Engineer: A tryptophan sits on an exposed strand of our target, the mRNA cap guanine-N(7) methyltransferase of Pseudozyma antarctica.

The target sequence is: MLNLDLARQDIEMPRCDILWSFLGMQNACGTPEKLQRLLCRAWDSLSDGGVFLGAIPNGTKIIRDLGSLSDRSLPFAFEREPRHREDEQWYNFTLLDAYEQLPEAVVSPTELERLAEQIGFQASLISFADYVKESSRDPSKRHIYTKILGREQDAEWATHLAKYYVCFALKKPHAAATARLGSYASPQSC

The starting 64-residue minibinder is: MKLFSFLFQSELKELGLDIKDLTFEVVGVERTTSSKGNKFANVTVKIVSKSGIKMYLFFIIQER

Folding the sequences together gives this model.
Amino acid sequence: MLNLDLARQDIEMPRCDILWSFLGMQNACGTPEKLQRLLCRAWDSLSDGGVFLGAIPNGTKIIRDLGSLSDRSLPFAFEREPRHREDEQWYNFTLLDAYEQLPEAVVSPTELERLAEQIGFQASLISFADYVKESSRDPSKRHIYTKILGREQDAEWATHLAKYYVCFALKKPHAAATARLGSYASPQSC
Amino acid sequence: MKLFSFLFQSELKELGLDIKDLTFEVVGVERTTSSKGNKFANVTVKIVSKSGIKMYLFFIIQER
Repeated sequence: MLNLDLARQDIEMPRCDILWSFLGMQNACGTPEKLQRLLCRAWDSLSDGGVFLGAIPNGTKIIRDLGSLSDRSLPFAFEREPRHREDEQWYNFTLLDAYEQLPEAVVSPTELERLAEQIGFQASLISFADYVKESSRDPSKRHIYTKILGREQDAEWATHLAKYYVCFALKKPHAAATARLGSYASPQSC
Repeated sequence: MKLFSFLFQSELKELGLDIKDLTFEVVGVERTTSSKGNKFANVTVKIVSKSGIKMYLFFIIQER
């Protein structure tokens, strides 16, 4: 049985309609080349009209704000990783009762968006904090939001943490729609 | 992680995923140990809806 992982570039991914990566892909995306290869695998795996959904830490914001993130009263921490790989920046993430010093590579959401669009995805990115705010105001999502809106959503620390994450939706357009638009970049860029 | 548990639920529902009619299969586990000795696993789950929509879910957990 094959061990399937989107980051594993030596294994052919099966065709699918939806990919969802929840807070794990950044460790294989520490350079633009690695990020592009992961996005190309996602593109090749998705059916026309399919979507790659996920969330990543905003690594560039985290690194920029490290000095202000050292509040020891918080149930989470981002810490500088002194052993940088040559082309990659890393930090360690702690979340009480979930992760103890999880090493995470810095990924730029701007670079993710740029590379995804270069490949051919229709990219939509929004901070997790803004996603929550917009979802709470949408009547069609209100029951989901209130069901999930426990103490964590109202806690000051959770609101603070949410500002450091970006949600993304990368839609693979149907081939006919791409041709009709005069194709900014062909799927061959993979 | 309860903080992120509601991400994309309405979007997935609009694409035809209904939690009640899903089949799940763990199809990948990639284990690592950090330089500090902490153990993590990247998990891949295949999910198929009643209508045949195929999804792969990727997430990371910490192991003891």

How do they meet?

Analyst: The binder's third strand pairs with the strand carrying that tryptophan, W20, while its helix covers target F22, F128 and Y131. All structures and outcomes here are computed predictions, untested by experiment.

Engineer: The first step makes two changes to the binder, E30H in the first strand and M55K in the third. What happens?

Analyst: The pair is predicted to bind worse, so the start remains our baseline. Position 30 loses its salt bridge to target R8. Position 55 leaves the target's hydrophobic I18 and W20 for D17, and the binder sits differently. Either change could be responsible.

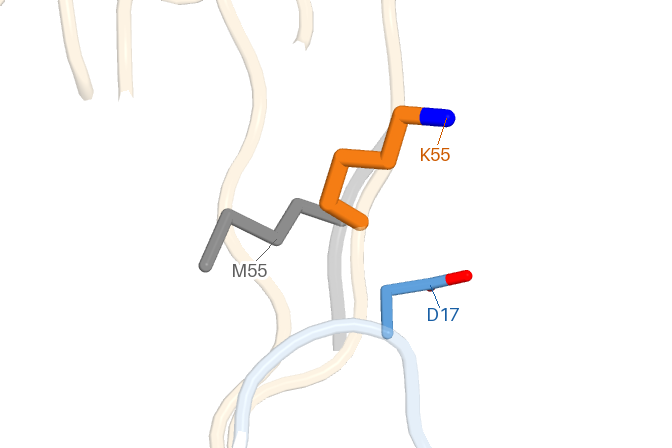
M55K near target D17, with the old binder overlaid on the new pose, the old side chain gray, the new orange and target residues blue. Throughout, dashed lines are the polar contacts of just the one model drawn; a bond that most other predictions lack is treated as absent in the text.

Engineer: What about S5K, in the helix?

Analyst: It comes out far ahead in the prediction and becomes the baseline. Serine only grazes target I148, whereas lysine rests against it. Binder F6 also gains target S135, Y145 and L149, suggesting a better seated helix, although binder M1 and F8 give up some contacts.

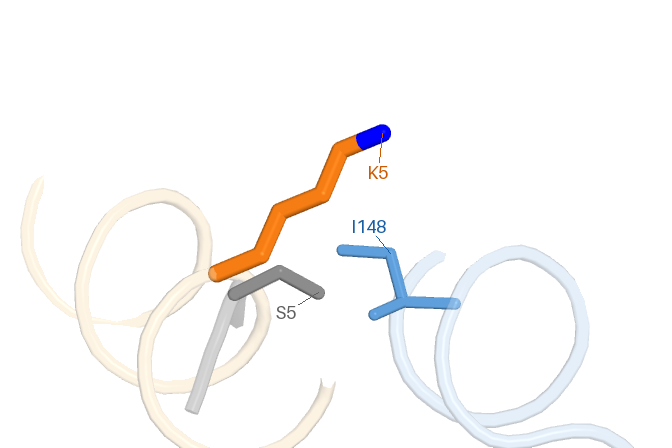
S5K beside target I148.

Engineer: And I53V with M55L, in the third strand?

Analyst: The predicted effect is strongly negative. Valine scarcely reaches target D17, which isoleucine lies against, while leucine keeps methionine's partners, target I18 and W20. Binder K5 and Q9 lose target I148, so altered strand packing may disturb the helix.

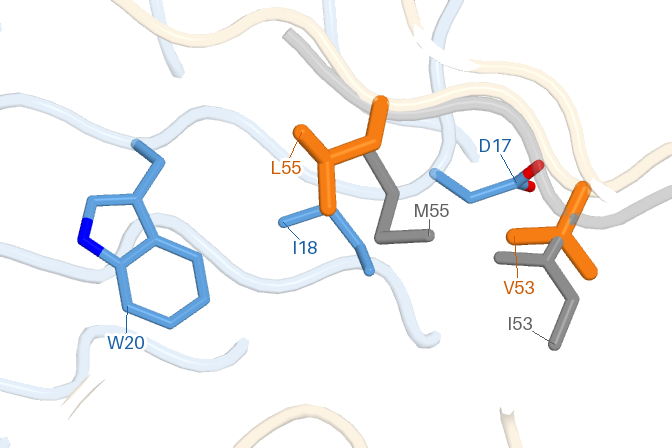
M55L and I53V with target D17, I18 and W20.

Engineer: What does K5I do in the helix?

Analyst: Predicted binding is about level, and K5 stays. Isoleucine only brushes target I148, while binder K2 gains a salt bridge to target D154. Neither lysine's charge nor its close packing seems essential; perhaps both residues suit this helix better than serine.

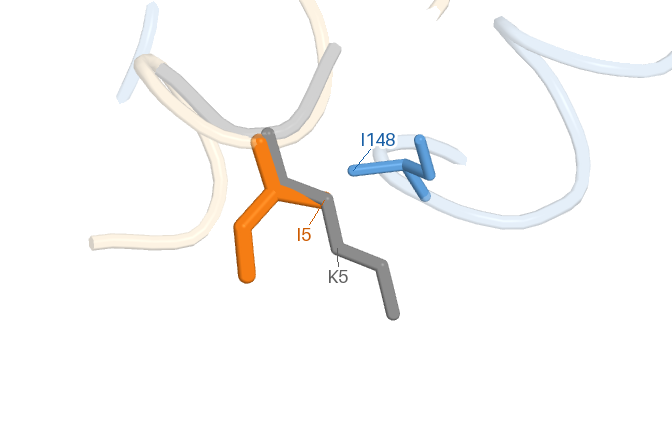
K5I beside target I148.

Engineer: Further along the helix, how does S10D fare?

Analyst: It underperforms badly in silico. Serine hydrogen-bonds to target Y131 and K141; aspartate loses both bonds and merely skims K141 and I144. A small hydroxyl apparently fits better than a carboxylate, even near a lysine.

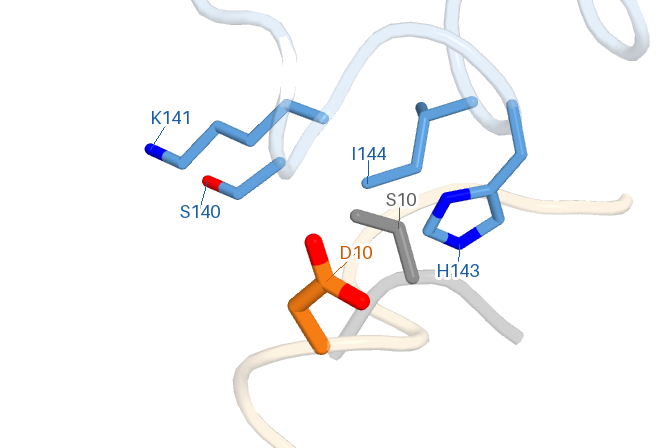
S10D near target S140, K141, H143 and I144, with the old binder overlaid on the new pose.

Engineer: And L57I, in the third strand?

Analyst: It is predicted to bind far worse. Leucine touches both W20 and F22 of the target, but isoleucine keeps only W20. Branching closer to the backbone probably prevents it from spanning the two rings.

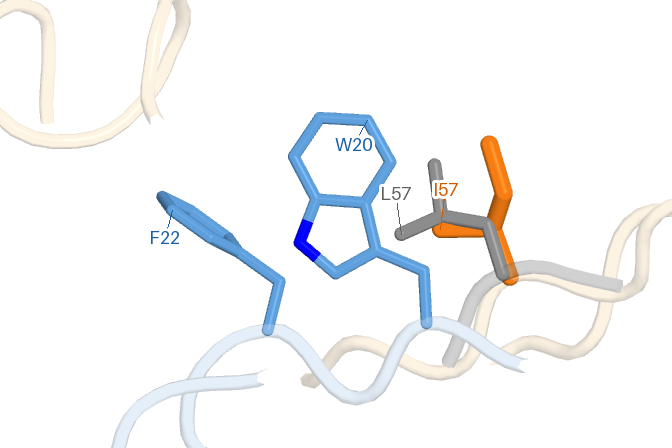
L57I with target W20 and F22.

Engineer: Suppose a step combines M1L at the terminus with F4L in the helix?

Analyst: That falls well behind in the prediction. Position 1 leaves target L95 and hardly meets A98 and Y99. Position 4 keeps target F22, L23 and F128 but loses Y165. Both leucines may lack reach, though their effects cannot be separated.

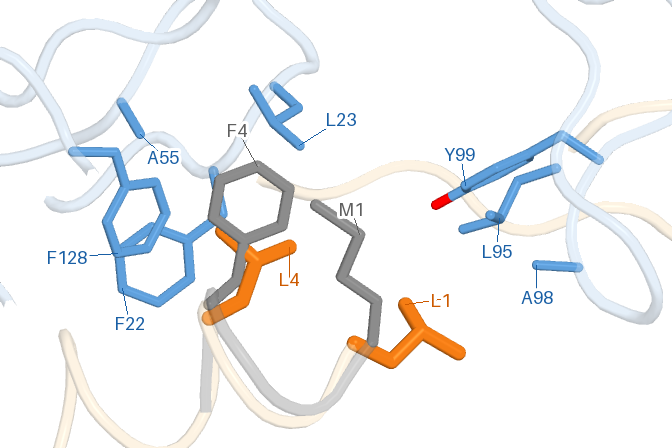
F4L and M1L among target F22, L23, L95, A98, Y99 and F128.

Engineer: How about E30Y and Y56W, in the first and third strands?

Analyst: The predicted effect is roughly neutral, so neither is kept. Position 30 sheds a negative charge near target D5 but makes little contact. Tryptophan preserves the backbone hydrogen bonds to target I18 and W20 while trading L4 for M13 and L19, so there seems to be room for either ring.

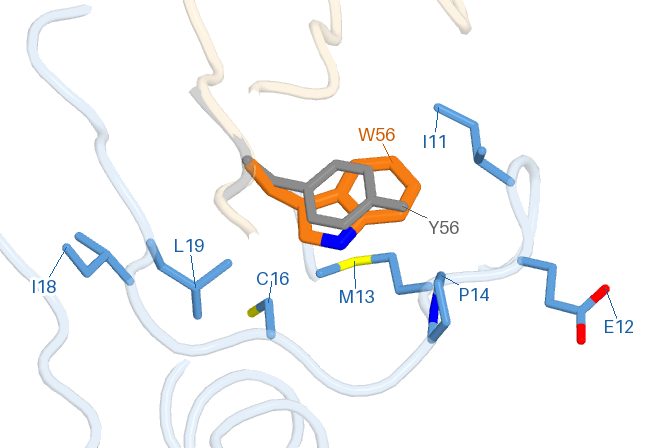
Y56W with target M13, P14, C16, I18 and L19.

Engineer: What follows from K36S, in a loop?

Analyst: It is predicted to diminish binding sharply. Lysine's long chain lies along target Q101, which serine hardly reaches. The distant helix also loses contacts with target I148 and Y131, so the cost may extend beyond the loop.

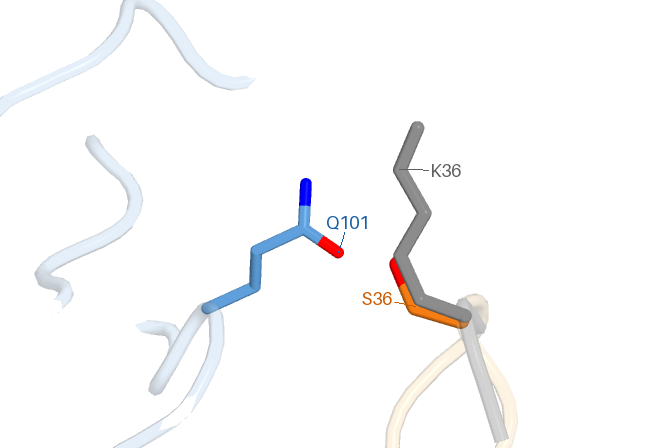
K36S beside target Q101.

Engineer: And N38H, in the second strand?

Analyst: The design is predicted to bind much worse. Asparagine hydrogen-bonds to the backbone of target E100. Histidine still touches E100 but bonds to Q101 instead, apparently a poor substitute for the amide's backbone grip.

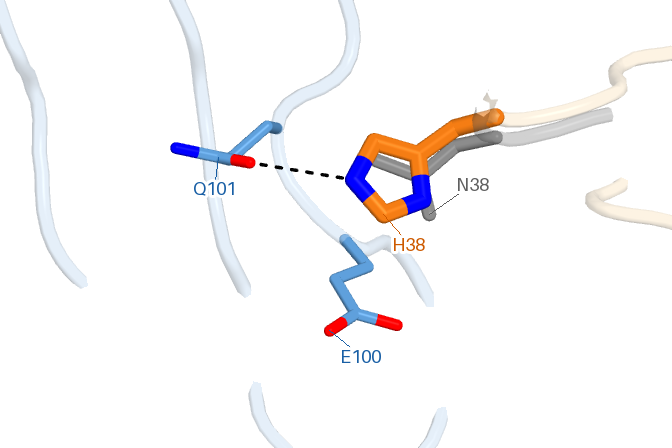
N38H with target E100 and Q101.

Engineer: What about F8Y in the helix with T44M in the second strand?

Analyst: Together they underperform heavily in silico. Phenylalanine nestles against target W20 and F22, whereas tyrosine finds no lasting contact. Methionine also loosens threonine's contact with target L4. Burying a hydroxyl may be costly, but this step does not isolate it.

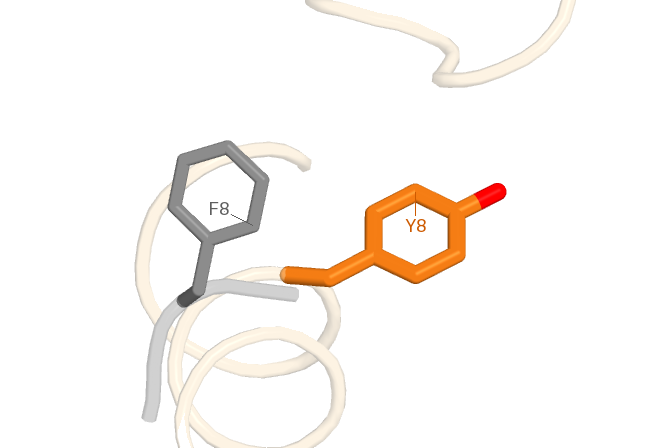
F8Y, with the old binder overlaid on the new pose and no target residue near enough to draw.

Engineer: How does L15A in the helix do alongside I53V?

Analyst: It comes out about even in the prediction, and the baseline stands. Alanine gives up target W20, valine holds D17, and binder K2 gains a salt bridge to target D154. Since valine is tolerated here, suspicion for the earlier pair shifts toward M55L, without proof.

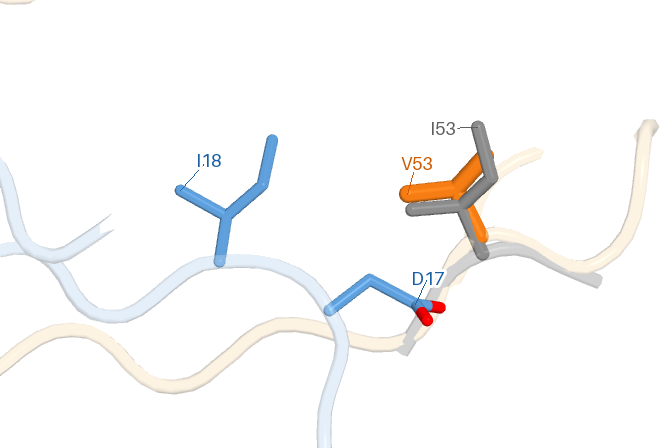
I53V with target D17 and I18.

Engineer: And F4V alone, in the helix?

Analyst: Its predicted effect is large and negative. Of target F22, L23, F128 and Y165, valine retains only F22. This largely aromatic pocket seems to need a big side chain, consistent with the step containing F4L.

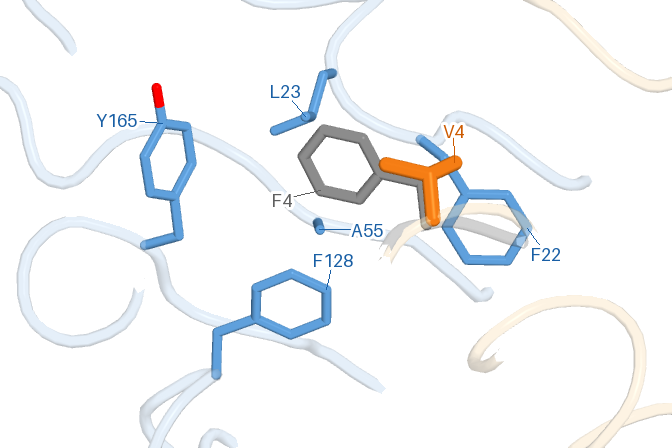
F4V among target F22, L23, A55, F128 and Y165.

Engineer: What happens with K2L in the helix and F58M in the third strand?

Analyst: They land far behind in the prediction. Position 2 largely withdraws from target I148. Methionine keeps the backbone bonds to target W20 and F22, exchanging L4 for S21. Losing either the charge or the flat ring could matter.

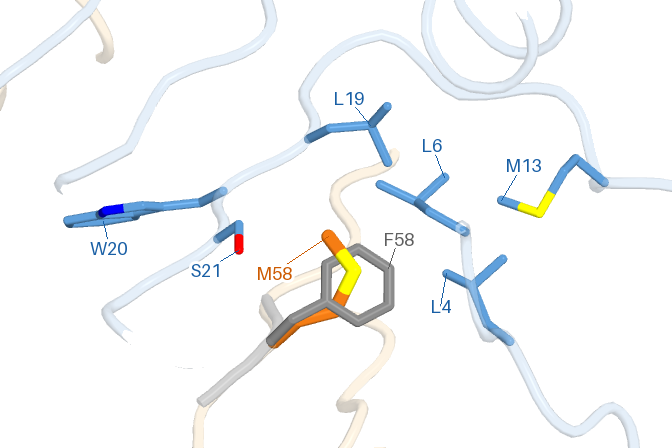
F58M with target L4, L6, M13, L19, W20 and S21.

Engineer: And the neighboring change, F59Y?

Analyst: It is predicted to diminish binding greatly. Both rings only graze target F22, and phenylalanine also brushes G24, so local contacts do not explain it. Elsewhere, binder M1, Q9 and E11 lose contacts.

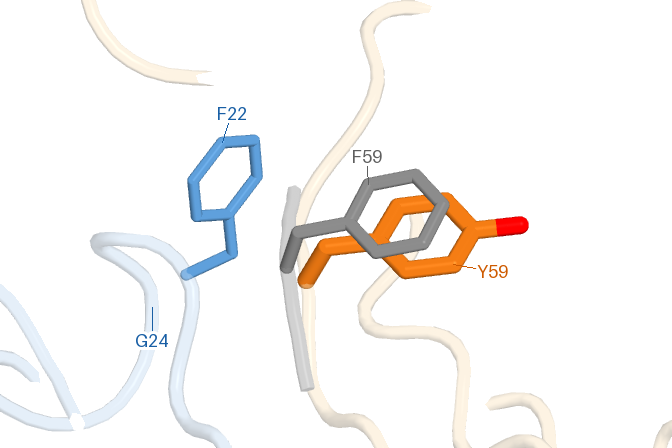
F59Y near target F22 and G24.

Engineer: What about E11R with L15Q, both in the helix?

Analyst: This pair outperforms the baseline in silico and is kept. Arginine loses glutamate's hydrogen bond to target Y131 but still lies against W20 and Y131, and adds L53. Position 15 moves from target W20 to I18 and L53, and binder K2 forms a salt bridge with target D154. Long polar side chains may suit this rim by covering hydrophobic surface while their tips reach water, though neither change earns separate credit.

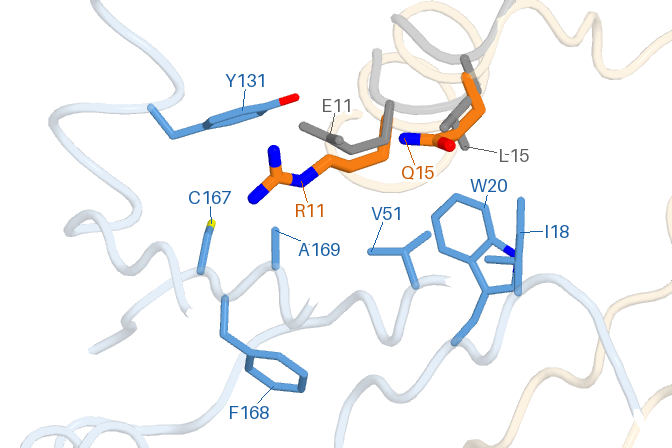
E11R and L15Q with target I18, W20, V51, Y131 and C167.

Engineer: Which design is best overall?

Analyst: The one carrying S5K, E11R and L15Q, which is predicted to bind far better than the start.

Its sequence is: MKLFKFLFQSRLKEQGLDIKDLTFEVVGVERTTSSKGNKFANVTVKIVSKSGIKMYLFFIIQER

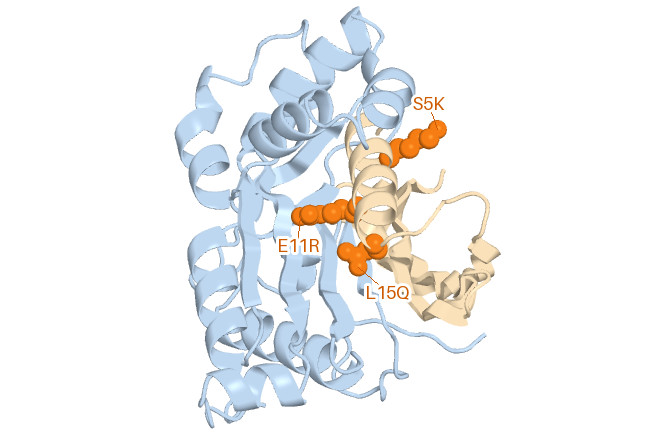
The whole complex, with the target pale blue, the binder pale orange and side chains that differ from the start as orange spheres.

Engineer: So what does this target want from a binder?

Analyst: The predictions favor a strand that pairs with the target backbone from D17 to L23, with binder M55, L57 and F58 supplying hydrophobic packing. In the helix, they favor aromatic F4, F6 and F8, with L3 and L7, against the target's aromatic patch. They prefer lysine or isoleucine over serine at binder position 5, and long polar residues at 11 and 15 together. Binder S10 and N38 provide compact hydrogen-bonding groups, and K36 provides reach.

They disfavor shrinking binder F4 or K36, aspartate at 10, histidine at 38, and even the conservative L57I and F59Y. Binder positions 15, 30, 53 and 56 look more forgiving, though that evidence comes only from paired changes.